Ranking nanobody substitutions against a RidA family protein

The target is a RidA/YER057c/UK114 family protein from Pseudomonadota.

Target sequence: MKHIDNNGRRSRAVVANGAVYLGGQVANDWDGDITAQTRETLARIDAVLKEAGSSRNKLVQATIWLKTMDDYDAMNAVWDAWIDKERAPARMCGVTEMADERIRIEIIGIATC

Starting nanobody sequence: QVQLQESGGGLVQPGGSLRLSCAASGFTLDNSLMSWVRQAPGEGREWVSDIIWGSGVTFYADSVKGRFTIARDNVKNTLYLLMDSLKSDDTAVYYCARFEISLEEPPRGIRHWGQGTQVTVSS

Predicted starting complex, target first:
């Protein structure tokens, strides 16, 4: 079992039994609009998956939390440019209150490795 | 010490082409989200295009999609913007920006900007 970026409270990802379990990923710059925050979040997911020996083409499940459904279409435009449509993961998108009011998106996922 | 240096701007006629370059020094770009952002006179900054350096995934603003191409050269540590079918509305200072993708908690990404290169599209 491998823990990526374990800080004592949580890991950014855990690799176990041929799977990668991503913690919630958010953008680094919370002052960006939804498209900027989504691009940054997906770039972070790319980096974490690479460190775990995986890739975006191996995502099997993704949960997308938005601050508001007003952001849904703009988020999807970025997602659609990033994802391999032939291997899109099982996906959920919902609304939740975030840890900080500036955070517009948080993504959690599971990938094979 | 991160430094970004843009070049390749200039005066071009409508329908023309330019290639902008952004040379990075003081770091490798492996964990970077690299961007082109432009600012027309009297306007705010407008995002143009991103590339996730490691994976090569690219994103484009609707206003440039199909006309501009973002590209990278890992050997030269250089980002490019290939601009085709230029219009007067593309007149702006073009900035290269780097956002370091931090895996640390909390996220500590810092955005670094180049000095900009002027692109002028006029007949």
């Amino acid at each position: 079992m491998k823990h990526i970026d374990n800080n004592g409270r949580r890991s950014r990802a855990v690799v176990a039994n041929g799977a990668v379990y991503l913690g919630g990923q958010v953008a680094n710059d919370w002052d960006g609009d939804i498209t900027a925050q989504t691009r940054e979040t997906l770039a972070r997911i790319d980096a974490v998956l690479k460190e775990a020996g995986s890739s975006r083409n191996k995502l099997v499940q993704a949960t997308i939390w938005l601050k508001t459904m007003d952001d849904y279409d703009a988020m999807n435009a970025v997602w659609d440019a990033w994802i391999d449509k032939e291997r899109a993961p099982a996906r959920m998108c919902g609304v939740t209150e975030m840890a900080d009011e500036r955070i517009r998106i948080e993504i959690i996922g599971i990938a094979t490795c | 010490q991160v430094q970004l240096q843009e070049s390749g701007g200039g005066l071009v006629q409508p329908g023309g082409s330019l290639r902008l370059s952004c040379a990075a020094s003081g770091f490798t770009l492996d964990n970077s989200l690299m961007s082109w952002v432009r600012q027309a006179p009297g306007e705010g900054r407008e995002w143009v295009s991103d590339i996730i350096w490691g994976s090569g995934v690219t994103f484009y603003a609707d206003s440039v999609k199909g006309r501009f191409t973002i590209a990278r050269d890992n050997v030269k540590n250089t980002l490019y913007l290939l601009m085709d079918s230029l219009k007067s509305d593309d007149t702006a200072v073009y900035y290269c920006a780097r956002f370091e993708i931090s895996l640390e908690e909390p996220p500590r990404g810092i955005r670094h900007w180049g000095q900009g290169t002027q692109v002028t599209v006029s007949s």

Every structure and every effect on binding described here is computed, not measured.

The first step changes the binder's Leu33 to Phe, in CDR1, and the variant ranks lower than the starting design. Neither has a dependable modelled position on the target, so contacts cannot explain why the larger, aromatic side chain does worse. The starting design remains the template, meaning the best design so far, on which the next substitution is made.

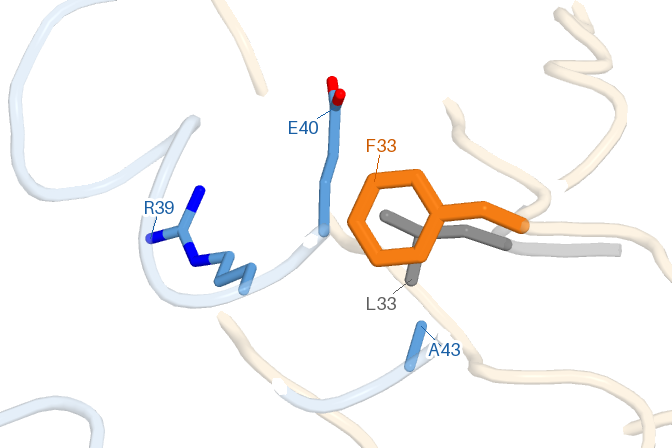
Leu33 to Phe, with the old side chain in gray, the new one in orange, and target residues Arg39, Glu40 and Ala43 in blue. These views use one predicted model apiece and draw its polar contacts as dashes; some don't hold up in repeat predictions, and the text doesn't count them.

At the same binder position, Leu33 to His is disfavored by the calculation. The placement is again uncertain. Phenylalanine and histidine differ in polarity but both carry a flat ring, so the position may prefer a branched aliphatic shape, though that is inferred from the rankings alone. Leu33 stays.

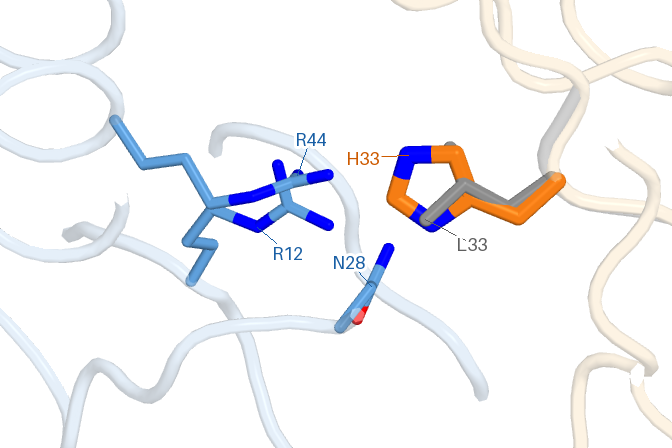
Leu33 to His, with the old binder overlaid on the new pose, and target residues Arg12, Asn28 and Arg44.

In the binder's CDR3, Ile101 to Glu gives a predicted loss. The substitution replaces a hydrophobic side chain with a carboxylate, which is generally costly to bury without a partner. With no reliable picture of either complex, that is only a possible cause. The template keeps Ile101.

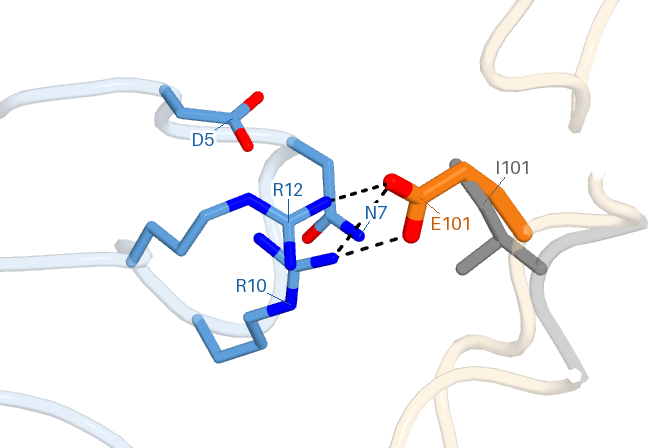
Ile101 to Glu, with the old binder overlaid on the new pose, and target residues Asp5, Asn7, Arg10 and Arg12.

The next step, Ile52 to Thr in the binder's CDR2, ranks below the template. Threonine keeps isoleucine's branching at the beta carbon but is shorter and carries a hydroxyl, so it offers less nonpolar surface. The binding mode is unresolved before and after, leaving no particular contact to blame, and the substitution is dropped.

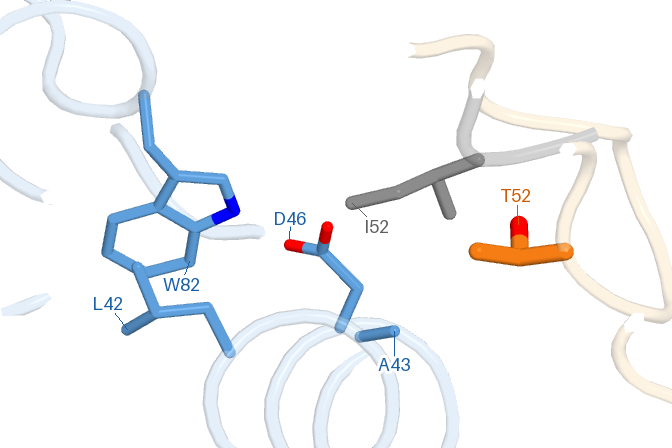
Ile52 to Thr, shown with target residues Leu42, Ala43, Asp46 and Trp82.

Also in CDR2, changing the binder's Phe59 to Ser is a predicted loss. A large aromatic group gives way to a small polar one, which suggests that bulk or hydrophobicity is useful here. Neither design is placed well enough to say what the ring might touch. The template is unchanged.

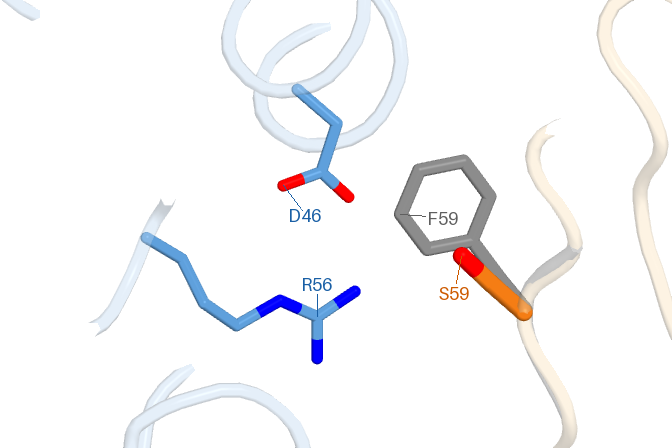
Phe59 to Ser, with the old binder overlaid on the new pose, and target residues Asp46 and Arg56.

Glu105 to Arg, in the binder's CDR3, leaves the ranking about where it was. Indifference to a charge reversal can indicate an exposed position, but it says little when neither version settles into a clear orientation on the target. Glu105 is retained.

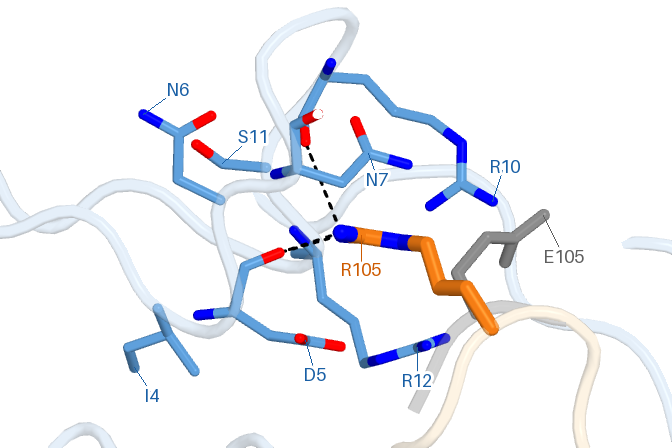
Glu105 to Arg, shown with target residues including Asp5, Asn7, Arg10 and Arg12.

Back in CDR2, the binder's Phe59 to Trp is strongly favored by the calculation. The phenylalanine design has no trustworthy placement, whereas this variant takes up a defined one. Trp59 lies against the target's Arg39, Leu42, Val78 and Trp82, all in helices, and forms a hydrogen bond to the backbone of Val78.

The indole plausibly suits this spot in two ways. Its broad face can cover nonpolar side chains and the aliphatic stem of an arginine, while its ring NH can donate a hydrogen bond, something phenylalanine's side chain cannot do. The Trp59 variant becomes the template.

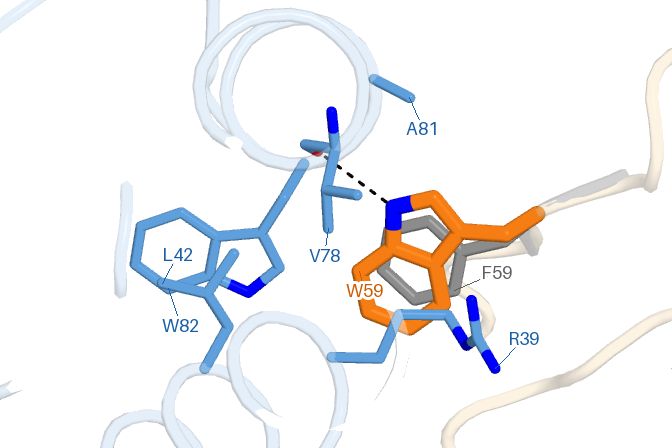
Phe59 to Trp, shown with target residues Arg39, Leu42, Val78, Ala81 and Trp82.

On this template, Phe99 to Leu in the binder's CDR3 brings a predicted gain. Both side chains rest against the target's Asn28, in a loop, and Glu40, in a helix, so a change of partners does not explain the result. Perhaps the smaller, more flexible leucine fits more easily beside these polar residues. Leu99 is carried forward along with Trp59.

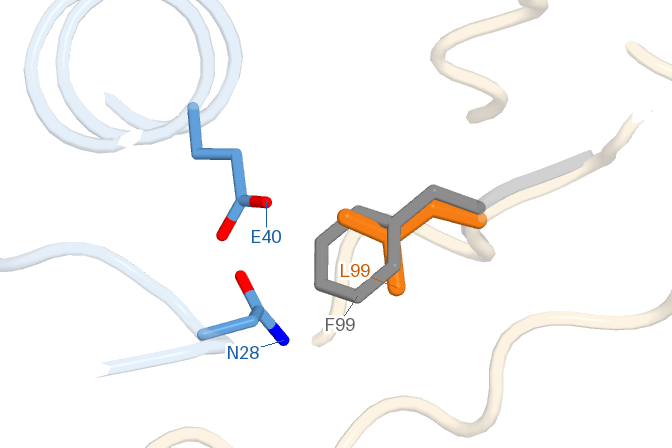
Phe99 to Leu, shown with target residues Asn28 and Glu40.

Changing the binder's Trp59 to Tyr produces a large predicted loss. Tryptophan has its site among the target's Arg39, Leu42, Val78 and Trp82, but with tyrosine the nanobody no longer has a reliable placement. Tyrosine is aromatic and can donate a hydrogen bond, yet its ring is smaller and its donor points elsewhere. Taken with the phenylalanine and serine results, this suggests that the site needs the particular size and geometry of an indole. Trp59 stays.

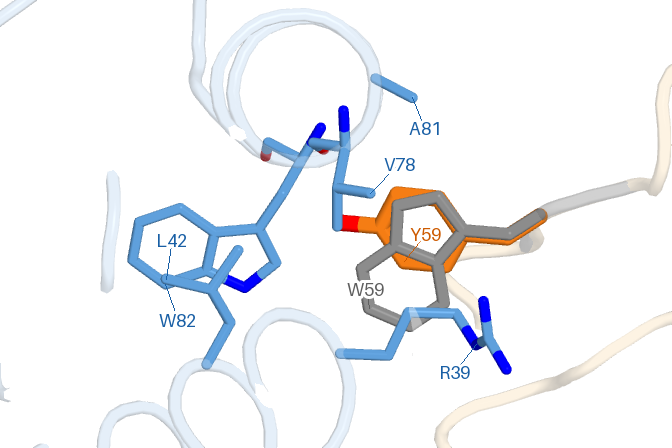
Trp59 to Tyr, with the variant overlaid on the template's pose, and target residues Arg39, Leu42, Val78, Ala81 and Trp82.

Asp50 to Lys, in the binder's CDR2, ranks far lower. In the template, Asp50 sits against the target's Arg39 and forms a salt bridge with it, and after the substitution the binding mode becomes uncertain. The likely reason is that lysine removes an attraction and puts a positive charge beside another. Since the same arginine also touches the binder's Trp59, the disturbance could spread. The template keeps Asp50.

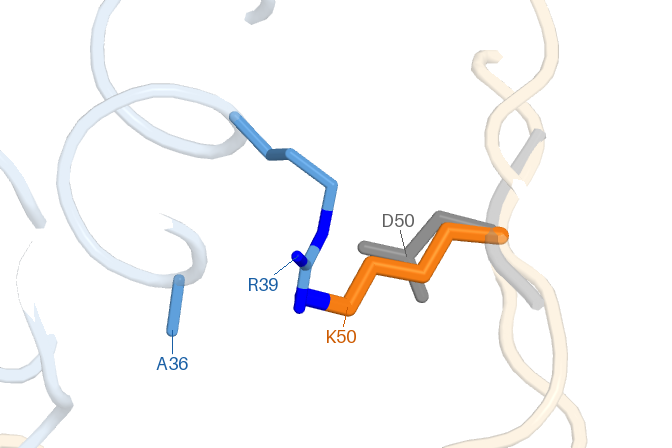
Asp50 to Lys, with the variant overlaid on the template's pose, and target residues Ala36 and Arg39.

The next step repeats Ile52 to Thr, now in a binder carrying Trp59 and Leu99, and the calculation strongly disfavors it. Here Ile52 touches the target's Ala43, while the threonine variant cannot be positioned with any certainty. Alanine leaves a shallow nonpolar patch on a helix, and isoleucine probably has the reach and hydrophobicity to cover it. Ile52 is retained.

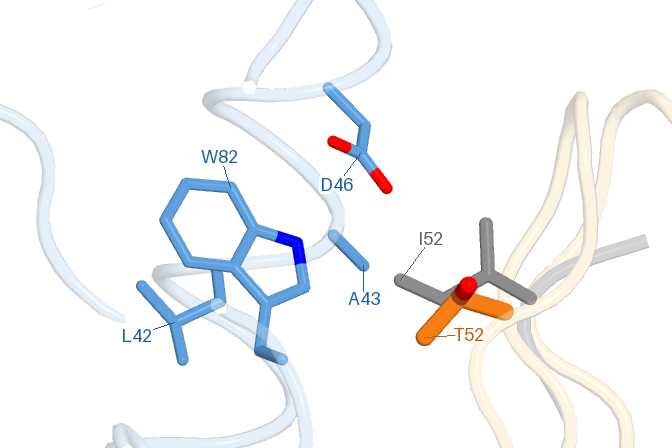
Ile52 to Thr, with the variant overlaid on the template's pose, and target residues Leu42, Ala43, Asp46 and Trp82.

Taking the binder's Ile52 to Asn is also a large predicted loss. The defined arrangement, with isoleucine on the target's Ala43, again gives way to an unresolved one. Asparagine reaches about as far as isoleucine but ends in a polar amide, so the shortcoming it shares with threonine appears to be a lack of nonpolar surface. The template does not change.

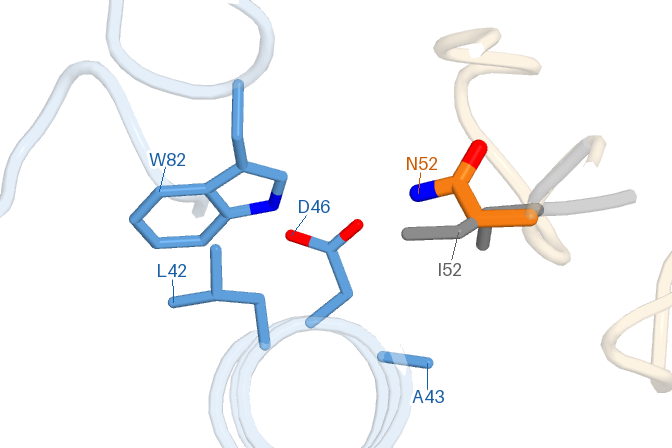
Ile52 to Asn, with the variant overlaid on the template's pose, and target residues Leu42, Ala43, Asp46 and Trp82.

In CDR3, the binder's Leu103 to Phe ranks higher than the template. Leu103 contributes a hydrogen bond from its backbone to the target's Arg12. Phe103 instead nestles against Arg12, on a strand, and the target's helical Arg44, Ala47 and Val48. A flat ring is a reasonable match for such a mix of small hydrophobic residues and arginines.

The surrounding loop adjusts too. The binder's Ser102 gains a backbone hydrogen bond to the target's Asn28, and the binder's Gly109 bonds to that same residue, backbone to backbone. The binder's Pro107 moves from the target's Arg44 to its Trp30, and the binder's Glu104 loses a backbone hydrogen bond to the target's Arg12. The predicted gain may therefore reflect both the ring's packing and the reseated loop. Phe103 joins the template.

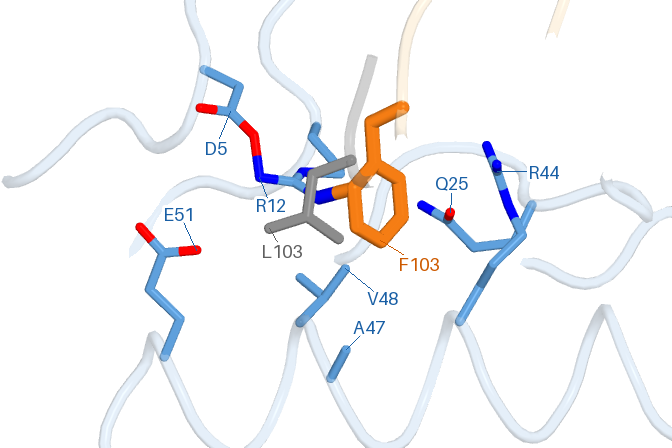
Leu103 to Phe, shown with target residues including Arg12, Arg44, Ala47 and Val48.

Further along CDR3, the binder's Pro106 to Ile is strongly disfavored by the calculation. Proline only grazes the target's Trp30, and isoleucine makes fuller contact with it. The binder's Glu105 also comes to rest on the target's Arg10, and the binder's Pro107 leaves Trp30 for the target's Val26 and Arg44. Meanwhile, the binder's Ser102 loses its backbone hydrogen bond to the target's Asn28, and the binder's Phe103 loses touch with Arg44.

Proline restricts the backbone, so its value here may lie in holding the loop in shape. A residue with little contact of its own can still matter through its neighbors. Pro106 stays.

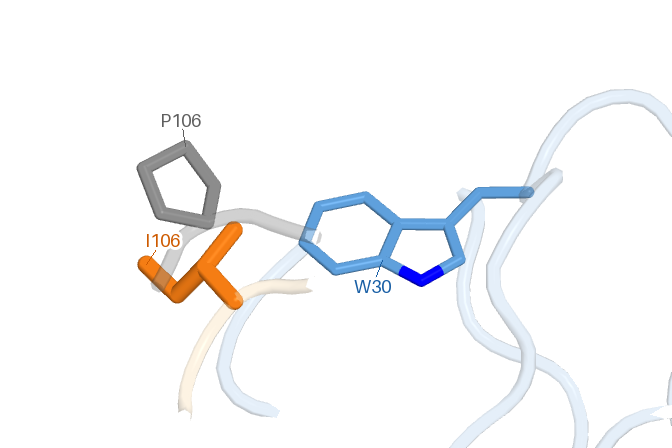
Pro106 to Ile, shown with target residue Trp30.

With Phe103 now in place, the binder's Ile52 to Thr is tried again and ranks far lower. Isoleucine lies against the target's Ala43 and Asp46, whereas threonine meets Ala43 and Ala47 as the nanobody shifts on the surface. The binder's Trp53 picks up the target's Arg44 and Ala47, and the binder's Ser55 reaches the target's Lys50.

In exchange, the binder's Leu33 separates from the target's Glu40, and the binder's Asp50 loses both its packing and its salt bridge with the target's Arg39. Ile52 thus seems to help keep the nanobody aligned along this helix, and it remains in the template.

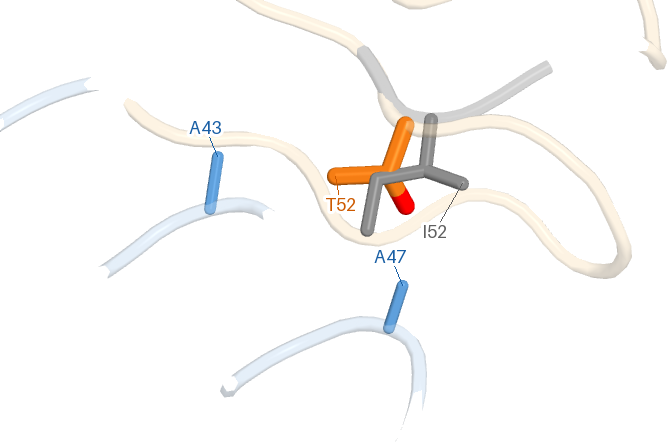
Ile52 to Thr, with the old binder overlaid on the new pose, and target residues Ala43 and Ala47.

Ser55 to Glu, in the binder's CDR2, is roughly neutral in the calculation. Serine forms a hydrogen bond to the target's Asp46, while glutamate simply lies against that residue. Losing the bond and bringing two acids together might be expected to hurt, so the position may be exposed enough for water to soften both effects. Ser55 is kept.

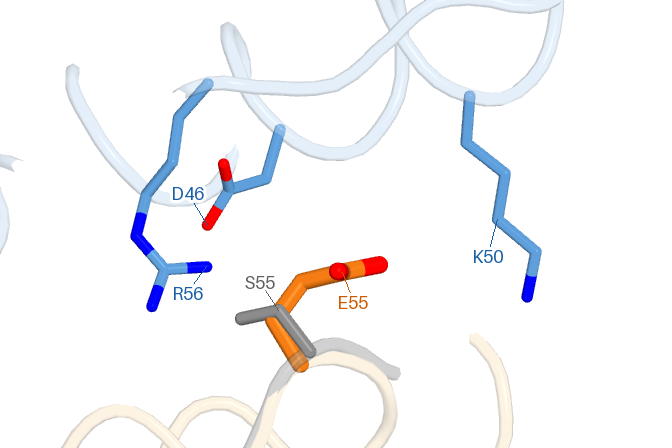
Ser55 to Glu, shown with target residues Asp46, Lys50 and Arg56.

The best design overall combines Phe59 to Trp, Phe99 to Leu and Leu103 to Phe. It ranks far higher than the starting design, and its interface is predicted with confidence.

Final nanobody sequence: QVQLQESGGGLVQPGGSLRLSCAASGFTLDNSLMSWVRQAPGEGREWVSDIIWGSGVTWYADSVKGRFTIARDNVKNTLYLLMDSLKSDDTAVYYCARLEISFEEPPRGIRHWGQGTQVTVSS

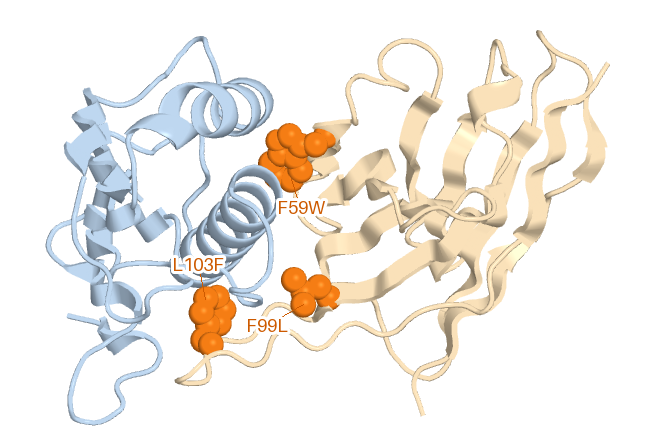
The whole final complex, with the target in pale blue, the binder in pale orange, and the side chains that differ from the start as orange spheres.

Against this target, the predictions favor a binder that covers the helical surface with well-fitted nonpolar side chains, supported by specific polar contacts. In CDR2, that means tryptophan at position 59 for the site formed by the target's Arg39, Leu42, Val78 and Trp82, aspartate at 50 to pair with Arg39, and hydrophobic isoleucine at 52 over the target's Ala43. In CDR3, they prefer leucine to phenylalanine at 99 and the reverse at 103, where the ring meets the target's Arg12, Arg44, Ala47 and Val48. They also favor proline at 106, probably to shape the loop that bonds to the target's Asn28.

In the final model, the binder's Leu33 and Ile101 both touch the target's Ala43, which fits the early preference for aliphatic residues at those positions. The binder's Glu105 forms a salt bridge with the target's Arg10, and the binder's Arg111 pairs with the target's Asp29 and Glu40, but neither is varied in a well-placed design, so their importance is uncertain. Binder position 55 accepts either serine or glutamate.

The predictions argue most strongly against a smaller ring at binder position 59, a positive charge at 50, a polar residue at 52 and trading the proline at 106 for isoleucine. With less structural support, they also disfavor rings at 33 and an acid at 101. New contacts alone do not earn a higher rank, especially when they come at the cost of the binder's hold on the target's Arg39 or Asn28.